# Side-chain changes in a minibinder against a MauE domain-containing protein

The target was the methylamine utilisation protein MauE domain-containing protein.

Target sequence: MKLTTVSAWAMAALLGTSAVNHLRKPEFYYVMVPPELCTDKGGRFGVMTRRQWVLASAAPEALAAVGLLLPGTRKAAATATAAMYVGFTAGHVSALRRAWGPDGSPKARWIHAVRLPLQAPLVAWAWSLRKA

Starting binder sequence: GKAKKFYLLMIKVAKRAVEKSPDDETAKKRALAMLELAEEAVEDSDIDEDEKNDYFNGWLDEREEALEKYDKKLD

Predicted complex (target, then binder):
């Protein structure tokens, strides 16, 4: 068994677990949803509640997890996963900018400053699976 | 409700796509096992407790239509 195949299974487990948790415990993910996009927070670009955003995001994570388990779809799923983590990085940049705005706090600044660099290893990991 | 029905449809379609995939049977069994865990999570969830939201329901309707079209192509 190739190490890269085991690595693909590991990321599939991570994404699958994340998708399940989005469905079972969506409130754990509310902190990751920009309030500007949320109707329940009065966001100026609100289209869905925080819960609805979390629930909607479970679908691409679950599909990516399944895609990583199949050699025939693994490259496409790995690419999609890397794109999702890049997208999450952009969201973290937005959240960090908000932490320095009028409604920000020193705690929010610290939290998002730490969370942002954690996305880079995830993107690199997902990208590496395109050849697993 | 509508959200739960959507995710169960998504899982059904994904299972059919896995079954028709040219990948080896061991890989397909792993993918099917993950889909069965996801199905259990959806069935056990309170996913339909959200308040009404026309945008979210529209999002679900558009995706459901796309899933049904894809499922028919698998036949």
């Amino acid at each position: 068994m190739k190490l890269t195949t085991v690595s693909a299974w590991a990321m599939a487990a991570l994404l699958g677990t994340s998708a399940v948790n989005h469905l079972r415990k969506p409130e754990f993910y509310y902190v990751m949803v920009p309030p500007e996009l949320c109707t329940d927070k009065g966001g100026r670009f609100g289209v869905m509640t925080r819960r609805q955003w979390v629930l909607a995001s479970a679908a691409p994570e679950a599909l990516a997890a399944v895609g990583l388990l199949l050699p025939g779809t693994r490259k496409a799923a790995a690419t999609a996963t890397a794109a999702m983590y890049v997208g999450f990085t952009a969201g973290h940049v937005s959240a960090l900018r908000r932490a320095w705005g009028p409604d920000g706090s020193p705690k929010a600044r610290w939290i998002h400053a730490v969370r942002l660099p954690l996305q880079a290893p995830l993107v690199a990991w997902a990208w590496s699976l395109r050849k697993a | 409700g509508k959200a739960k029905k959507f995710y169960l449809l998504m899982i059904k379609v994904a299972k059919r796509a896995v079954e028709k995939s040219p990948d080896d049977e061991t890989a397909k069994k792993r993918a099917l096992a993950m889909l069965e865990l996801a199905e259990e999570a959806v069935e056990d969830s309170d996913i339909d407790e959200d308040e009404k939201n026309d945008y979210f329901n529209g999002w679900l309707d558009e995706r459901e239509e796309a899933l049904e079209k894809y499922d028919k192509k698998l036949d």

All structures and effects on binding described here were computational predictions, and none was measured.

## Helix 2 and its surroundings

The first variant combined Asp23→Ser, Ala27→Ser, Arg30→Ala and Met34→Ile in the starting binder, whose original contacts were unknown because it could not be reliably placed. Predicted affinity rose, and the variant became the baseline. Ala30 lay against target Trp9 and Leu69, Ile34 met target Ala65 and Leu69, Ser27 hydrogen-bonded to the target Leu69 backbone, and Ser23 grazed target Leu70 and Pro71. Removing charge near this nonpolar patch probably helped, although no change was isolated.

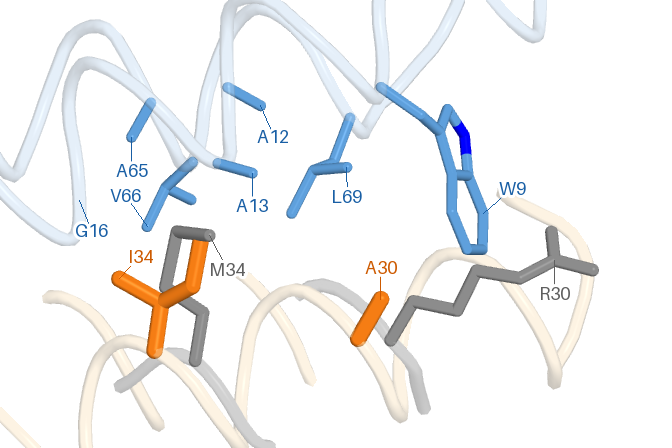
Met34→Ile and Arg30→Ala near target Trp9, Ala65 and Leu69, with old side chains gray, new ones orange and target residues blue. These views use one predicted model apiece and draw its polar contacts as dashes; only those that persist from model to model count as bonds in the text.

Met10→Trp, Ala14→Gly and Asp44→Met came next. Binder Met10 had rested on target Ala59 and Leu63, Ala14 had brushed target Leu63, and Asp44 had formed a salt bridge with target Arg24. The variant was a poorer predicted binder and had no dependable placement. The bulky indole, a helix-weakening glycine or the lost charge pair could each have contributed.

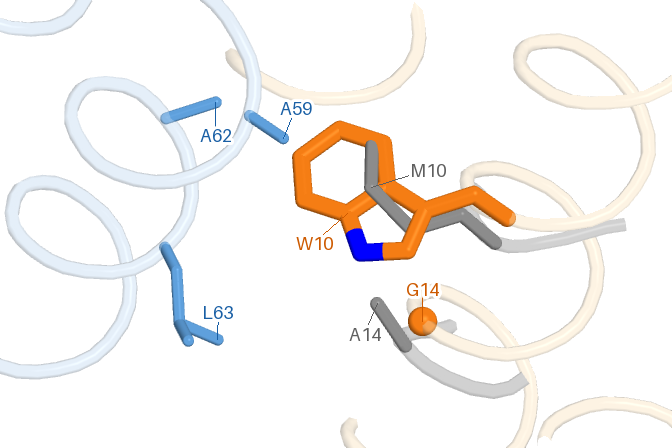
Met10→Trp and Ala14→Gly beside target Ala59, Ala62 and Leu63.

Ala38→Val enlarged a binder residue that had only skimmed target Val20 and Leu23. The predicted effect was positive, and the change was kept. Val38 reached target Ala62, while binder Tyr7 gained contact with target Ala58 and binder Ala41 with target Val20. The added methyl groups likely filled a small nonpolar gap.

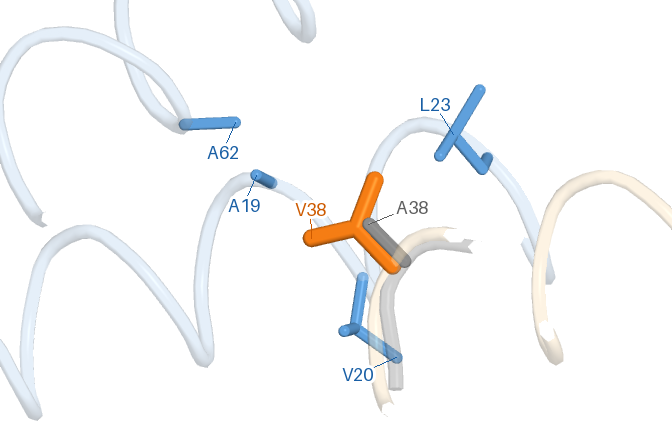
Ala38→Val among target Val20, Leu23 and Ala62.

Ala31→Leu, Leu35→Ile and Phe56→Leu altered binder residues that had contacted target Leu69, Val66, and the Met48/Gln52 pair, respectively. Predicted affinity fell sharply, and no reliable complex emerged. All the replacements were hydrophobic, so shape probably mattered, perhaps through crowding at position 31.

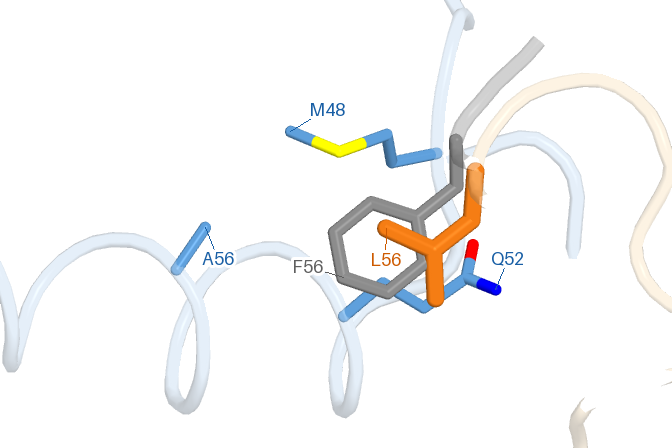
Phe56→Leu near target Met48 and Gln52, with the variant laid onto the earlier design's pose.

Ser23→Tyr was paired with Val42→Gln. Binder Ser23 had lightly touched target Leu70 and Pro71, and Val42 had leaned on target Leu23. This was a much poorer predicted binder, with an uncertain position on the target. The tyrosine may have lacked room, or the polar glutamine may have spoiled a hydrophobic contact.

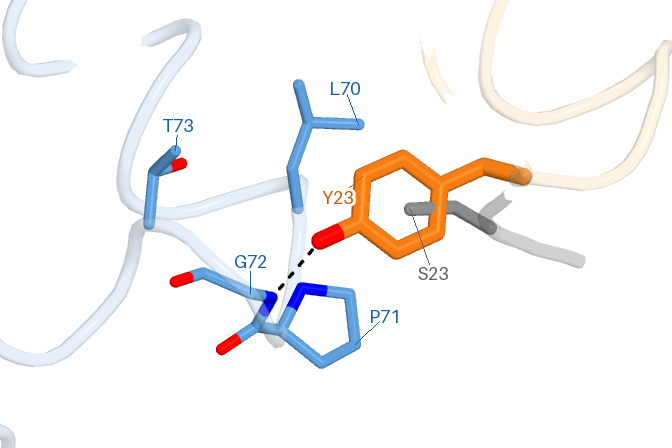
Ser23→Tyr beside target Leu70 and Pro71.

The next variant carried Met10→Phe, Leu37→Asp and Glu49→Lys. Binder Met10 had contacted target Ala59 and Leu63, Leu37 had grazed target Val20, and Glu49 had lacked a consistent partner. Predicted affinity was essentially unchanged, and the baseline stood. Phe10 and Asp37 kept their predecessors' contacts, and Lys49 brushed target Arg51. New contacts with target Val66 and Arg51 may have offset those lost with Ala58 and Ala62.

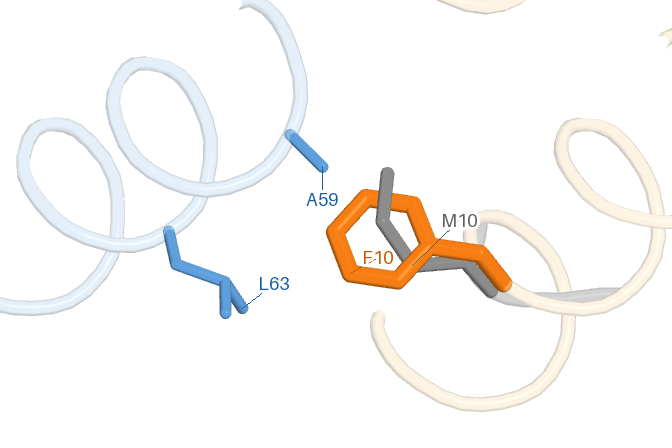
Met10→Phe against target Ala59 and Leu63.

## The aromatic site on helix 1

Tyr7→Phe was made together with Glu64→Met. Binder Tyr7 had nestled against target Leu23, Ala58 and Ala59 and hydrogen-bonded to the target backbone at Leu55 and Ala59, whereas Glu64 had made no lasting contact. Predicted affinity increased greatly, giving a new baseline. Phe7 kept the nonpolar contacts without the hydrogen bonds, and Met64 remained unengaged. Binder Phe6 now met target Ala59, and binder Ser45 hydrogen-bonded to the target Leu23 backbone. Burying the hydroxyl may have cost more than its bonds repaid, although an indirect contribution from Met64 remained possible.

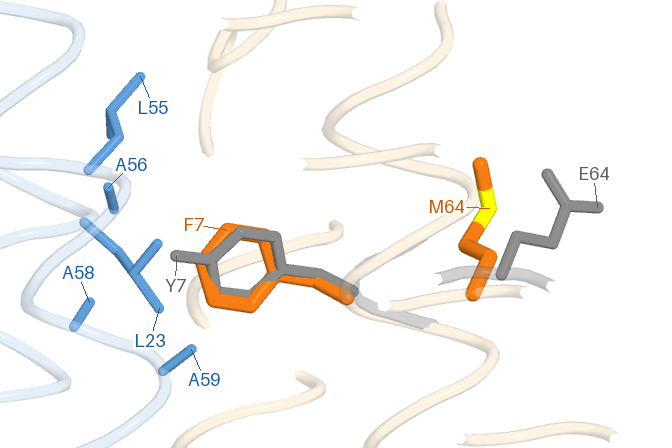
Tyr7→Phe and Glu64→Met, shown with target Leu23, Leu55, Ala58 and Ala59.

Phe7→Ala removed the binder ring that lay against target Leu23, Ala58 and Ala59. The predicted effect was strongly negative. Ala7 made no steady contact, and binder Phe6, Ala41 and Ser45 also lost interactions. The ring therefore appeared to anchor its neighbours as well as fill its own site.

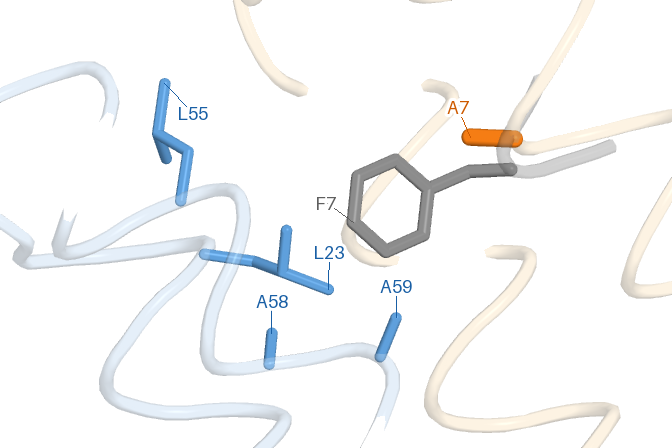
Phe7→Ala beside target Leu23, Ala58 and Ala59.

## Helix 2 and the following loop

Ala30→Lys, Ile34→Glu, Leu35→Gln and Asp44→Pro were introduced together. The first three binder positions had covered target Trp9, Ala12, Ala65, Val66 and Leu69, and Asp44 had paired with target Arg24. The combination was expected to reduce affinity severely, and no trustworthy binding geometry remained. Polar groups on a hydrophobic surface and a proline within the helix were both plausible causes.

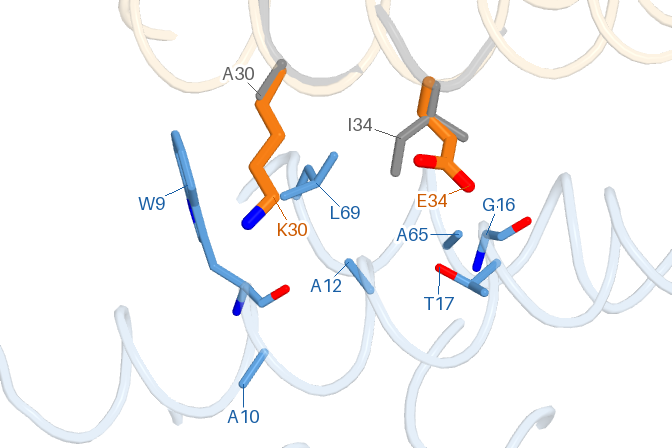
Ile34→Glu and Ala30→Lys near target Trp9, Ala12, Ala65 and Leu69, with the variant laid onto the earlier design's pose.

Another variant joined Ala30→Ile, Ile47→Met and Glu49→Lys. Binder Ala30 had sat against target Trp9 and Leu69, Ile47 against target Leu55, and Glu49 at the fringe of target Arg51. Predicted affinity decreased substantially. The replacements kept those partners, and Met47 added a backbone hydrogen bond to target Arg51. Contacts with target Leu70 appeared, and the hydrogen bond to target Leu69 passed from binder Ser27 to Ser23, but binder Ala41 and Asp44 lost close contact with target Val20 and Arg24. The larger Ile30 may have shifted the helix.

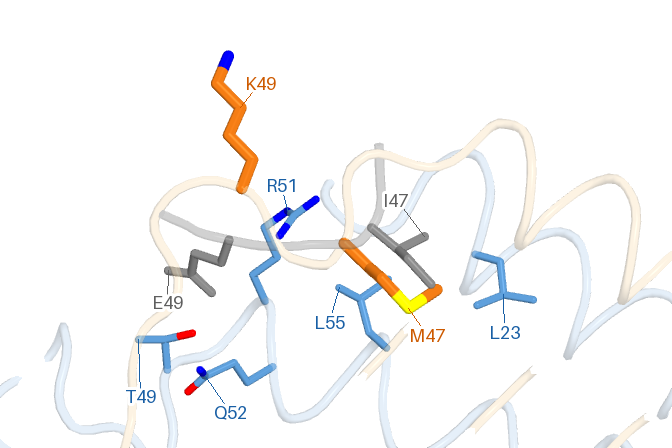
Ile47→Met and Glu49→Lys near target Leu23, Arg51 and Leu55.

Leu37→Asp was then tested alone, at a binder position that had just reached target Val20. The predicted effect was neutral, and leucine was retained. Aspartate made the same marginal contact, suggesting that this position was exposed enough to accept a charge.

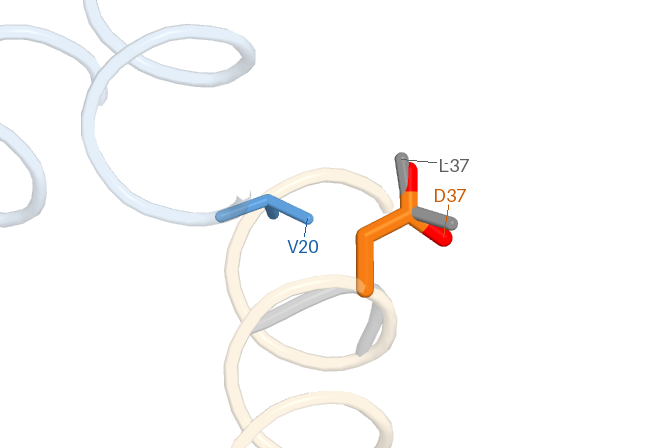
Leu37→Asp near target Val20.

Ile47→Met, also on its own, replaced the binder side chain resting on target Leu55. Predicted affinity fell. Met47 left Leu55 and only skimmed target Leu23 and Arg51, and binder Ser45 lost its hydrogen bond. The branched, less flexible isoleucine probably held this loop in place better.

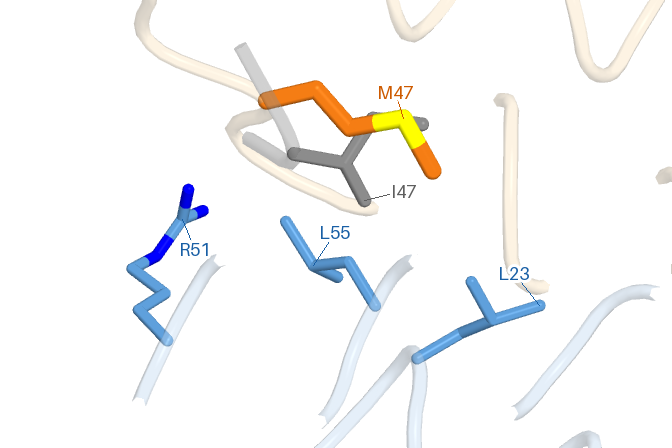
Ile47→Met among target Leu23, Arg51 and Leu55.

Ala30→Leu, Leu35→Ile, Val38→Thr and Phe56→Leu followed. The original binder residues had met target Trp9/Leu69, Val66, Ala62 and Met48/Gln52, respectively. The result was a poorer predicted binder. Leu30 and Ile35 kept their partners, but Thr38 touched the target only lightly and Leu56 no longer reached target Gln52. Binder Phe7 gained target Leu55, while binder Phe6 lost target Ala59 and binder Asn53 lost target Gln52. Looser fits at positions 38 and 56 may have contributed.

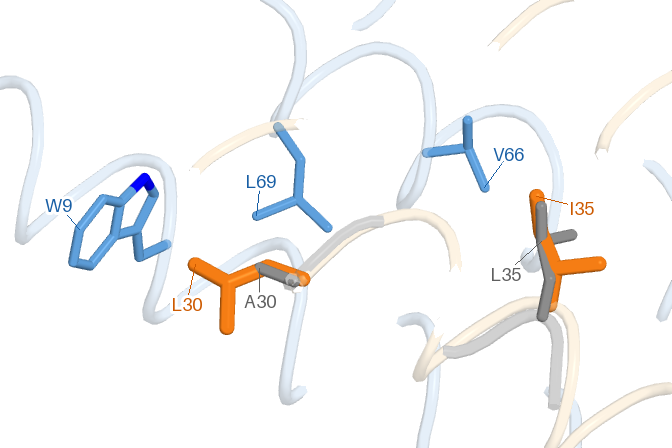
Ala30→Leu and Leu35→Ile against target Trp9, Val66 and Leu69.

Ile34→Met was combined with Asn53→Asp. Binder Ile34 had contacted target Ala12, Ala65 and Leu69, and Asn53 had hydrogen-bonded to target Gln52 and the target Val47 backbone. The pair was expected to reduce affinity. Met34 additionally reached target Gly16, but Asp53 kept only the Gln52 bond, and binder Ser45, Tyr55 and Trp59 lost interactions. Aspartate lacks the hydrogen-bond donor of asparagine's side chain, which could explain the missing backbone bond.

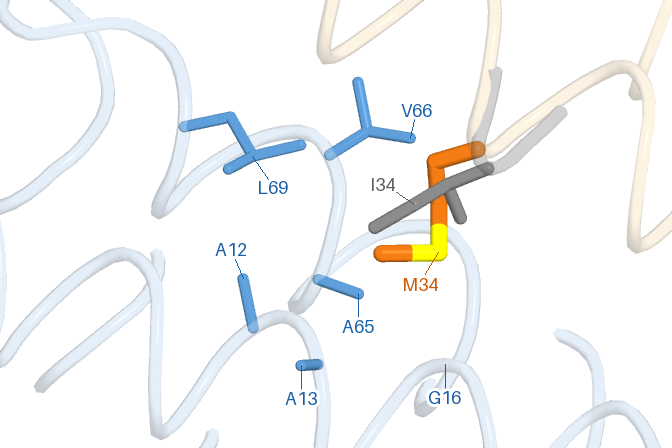
Ile34→Met among target Ala12, Gly16, Ala65 and Leu69.

## Contacts across the three helices

Val18→Ala, Ala31→Gln and Leu35→Ile were tried next. Binder Val18 had brushed target Val66 and Leu70, Ala31 had lain against target Leu69, and Leu35 against target Val66. Predicted affinity fell steeply, and the binder could not be placed with confidence. Ile35 had earlier been compatible with a defined complex, whereas both variants enlarging Ala31 lacked one, hinting at limited space there.

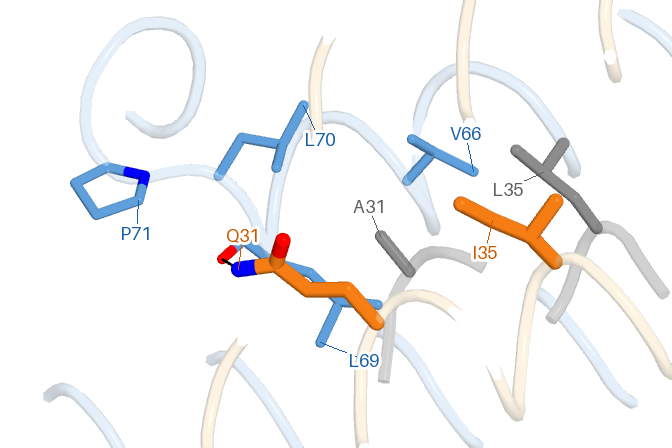
Ala31→Gln and Leu35→Ile near target Val66, Leu69 and Leu70.

Phe6→Trp, Phe7→Ser, Met10→Gln and Glu40→Asp formed another variant. The three binder residues from helix 1 had together covered target Leu23, Ala58, Ala59 and Leu63, and Glu40 had made a salt bridge with target Arg24. The predicted effect was markedly negative. Trp6 and Ser7 disengaged, Gln10 merely grazed target Ala59, and the shorter Asp40 lost the salt bridge. Binder Ala41, Asp44 and Ser45 lost contacts too. Given the Phe7→Ala result, removing that ring probably explained much of the decline.

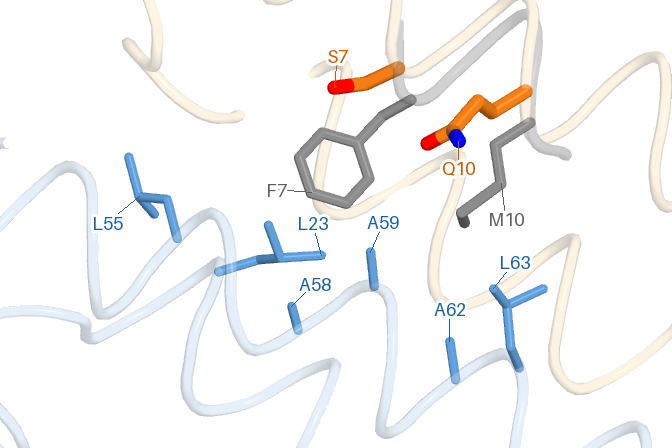
Phe7→Ser and Met10→Gln beside target Leu23, Ala58, Ala59 and Leu63.

Leu32→Tyr, Glu49→Lys and Trp59→Leu were applied together. Binder Leu32 had had no regular target partner, Glu49 had skimmed target Arg51, and Trp59 had rested on target Ala56. Predicted affinity increased, and all three changes were kept. Lys49 lay against target Arg51, while Tyr32 and Leu59 made no persistent target contact. These contacts did not readily explain the gain, particularly as Lys49 had also appeared in variants that did not improve.

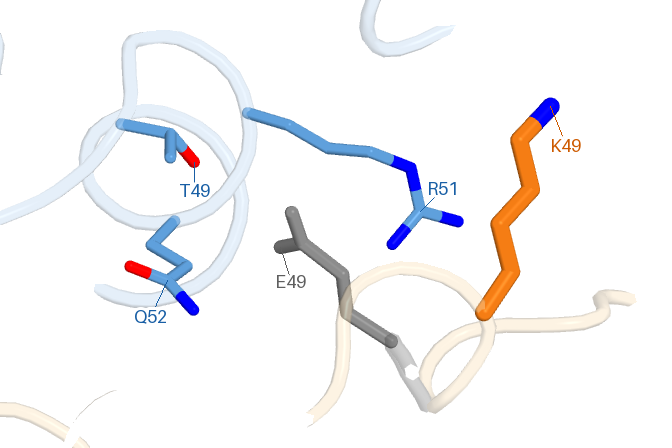
Glu49→Lys near target Thr49, Arg51 and Gln52.

## The assembled interface

That variant was the best overall, a far better predicted binder than the starting design, with a confidently modelled interface.

Final binder sequence: GKAKKFFLLMIKVAKRAVEKSPSDETSKKAAYAILELVEEAVEDSDIDKDEKNDYFNGLLDERMEALEKYDKKLD

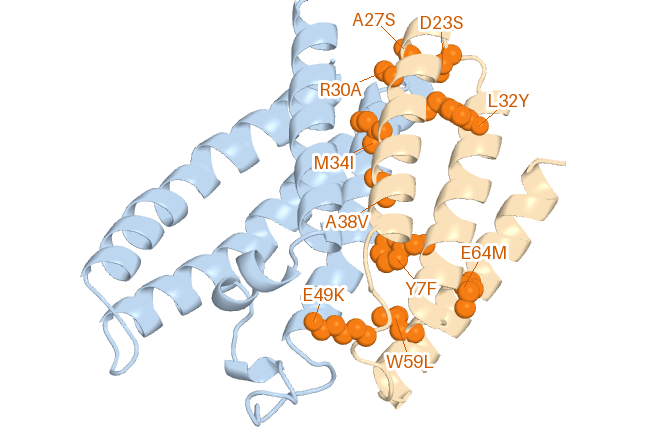
The final complex, with the target pale blue, the binder pale orange and side chains that differ from the start as orange spheres.

The predictions favored a hydrophobic centre anchored by binder Phe7 against target Leu23, Ala58 and Ala59, flanked by binder Phe6 and Met10. On binder helix 2, they favored small residues at 30 and 31 near target Leu69, aliphatic Ile34 and Leu35 over target Ala65 and Val66, and Val38 at target Ala62. Binder Ile47 suited target Leu55, and binder Tyr55 and Phe56 covered target Met48.

Polar partners lay around this centre: binder Ser27 and Ser45 bonded to the target backbone, Glu40 and Asp44 paired with target Arg24, Asp50 with target Arg51, and Asn53 with target Val47 and Gln52. Binder position 37 tolerated a charge. The predictions most directly disfavored removing the ring at binder position 7 or placing methionine at 47. Evidence from combined changes also argued against bulk at 30 and 31 and against polar side chains on the binder's hydrophobic face.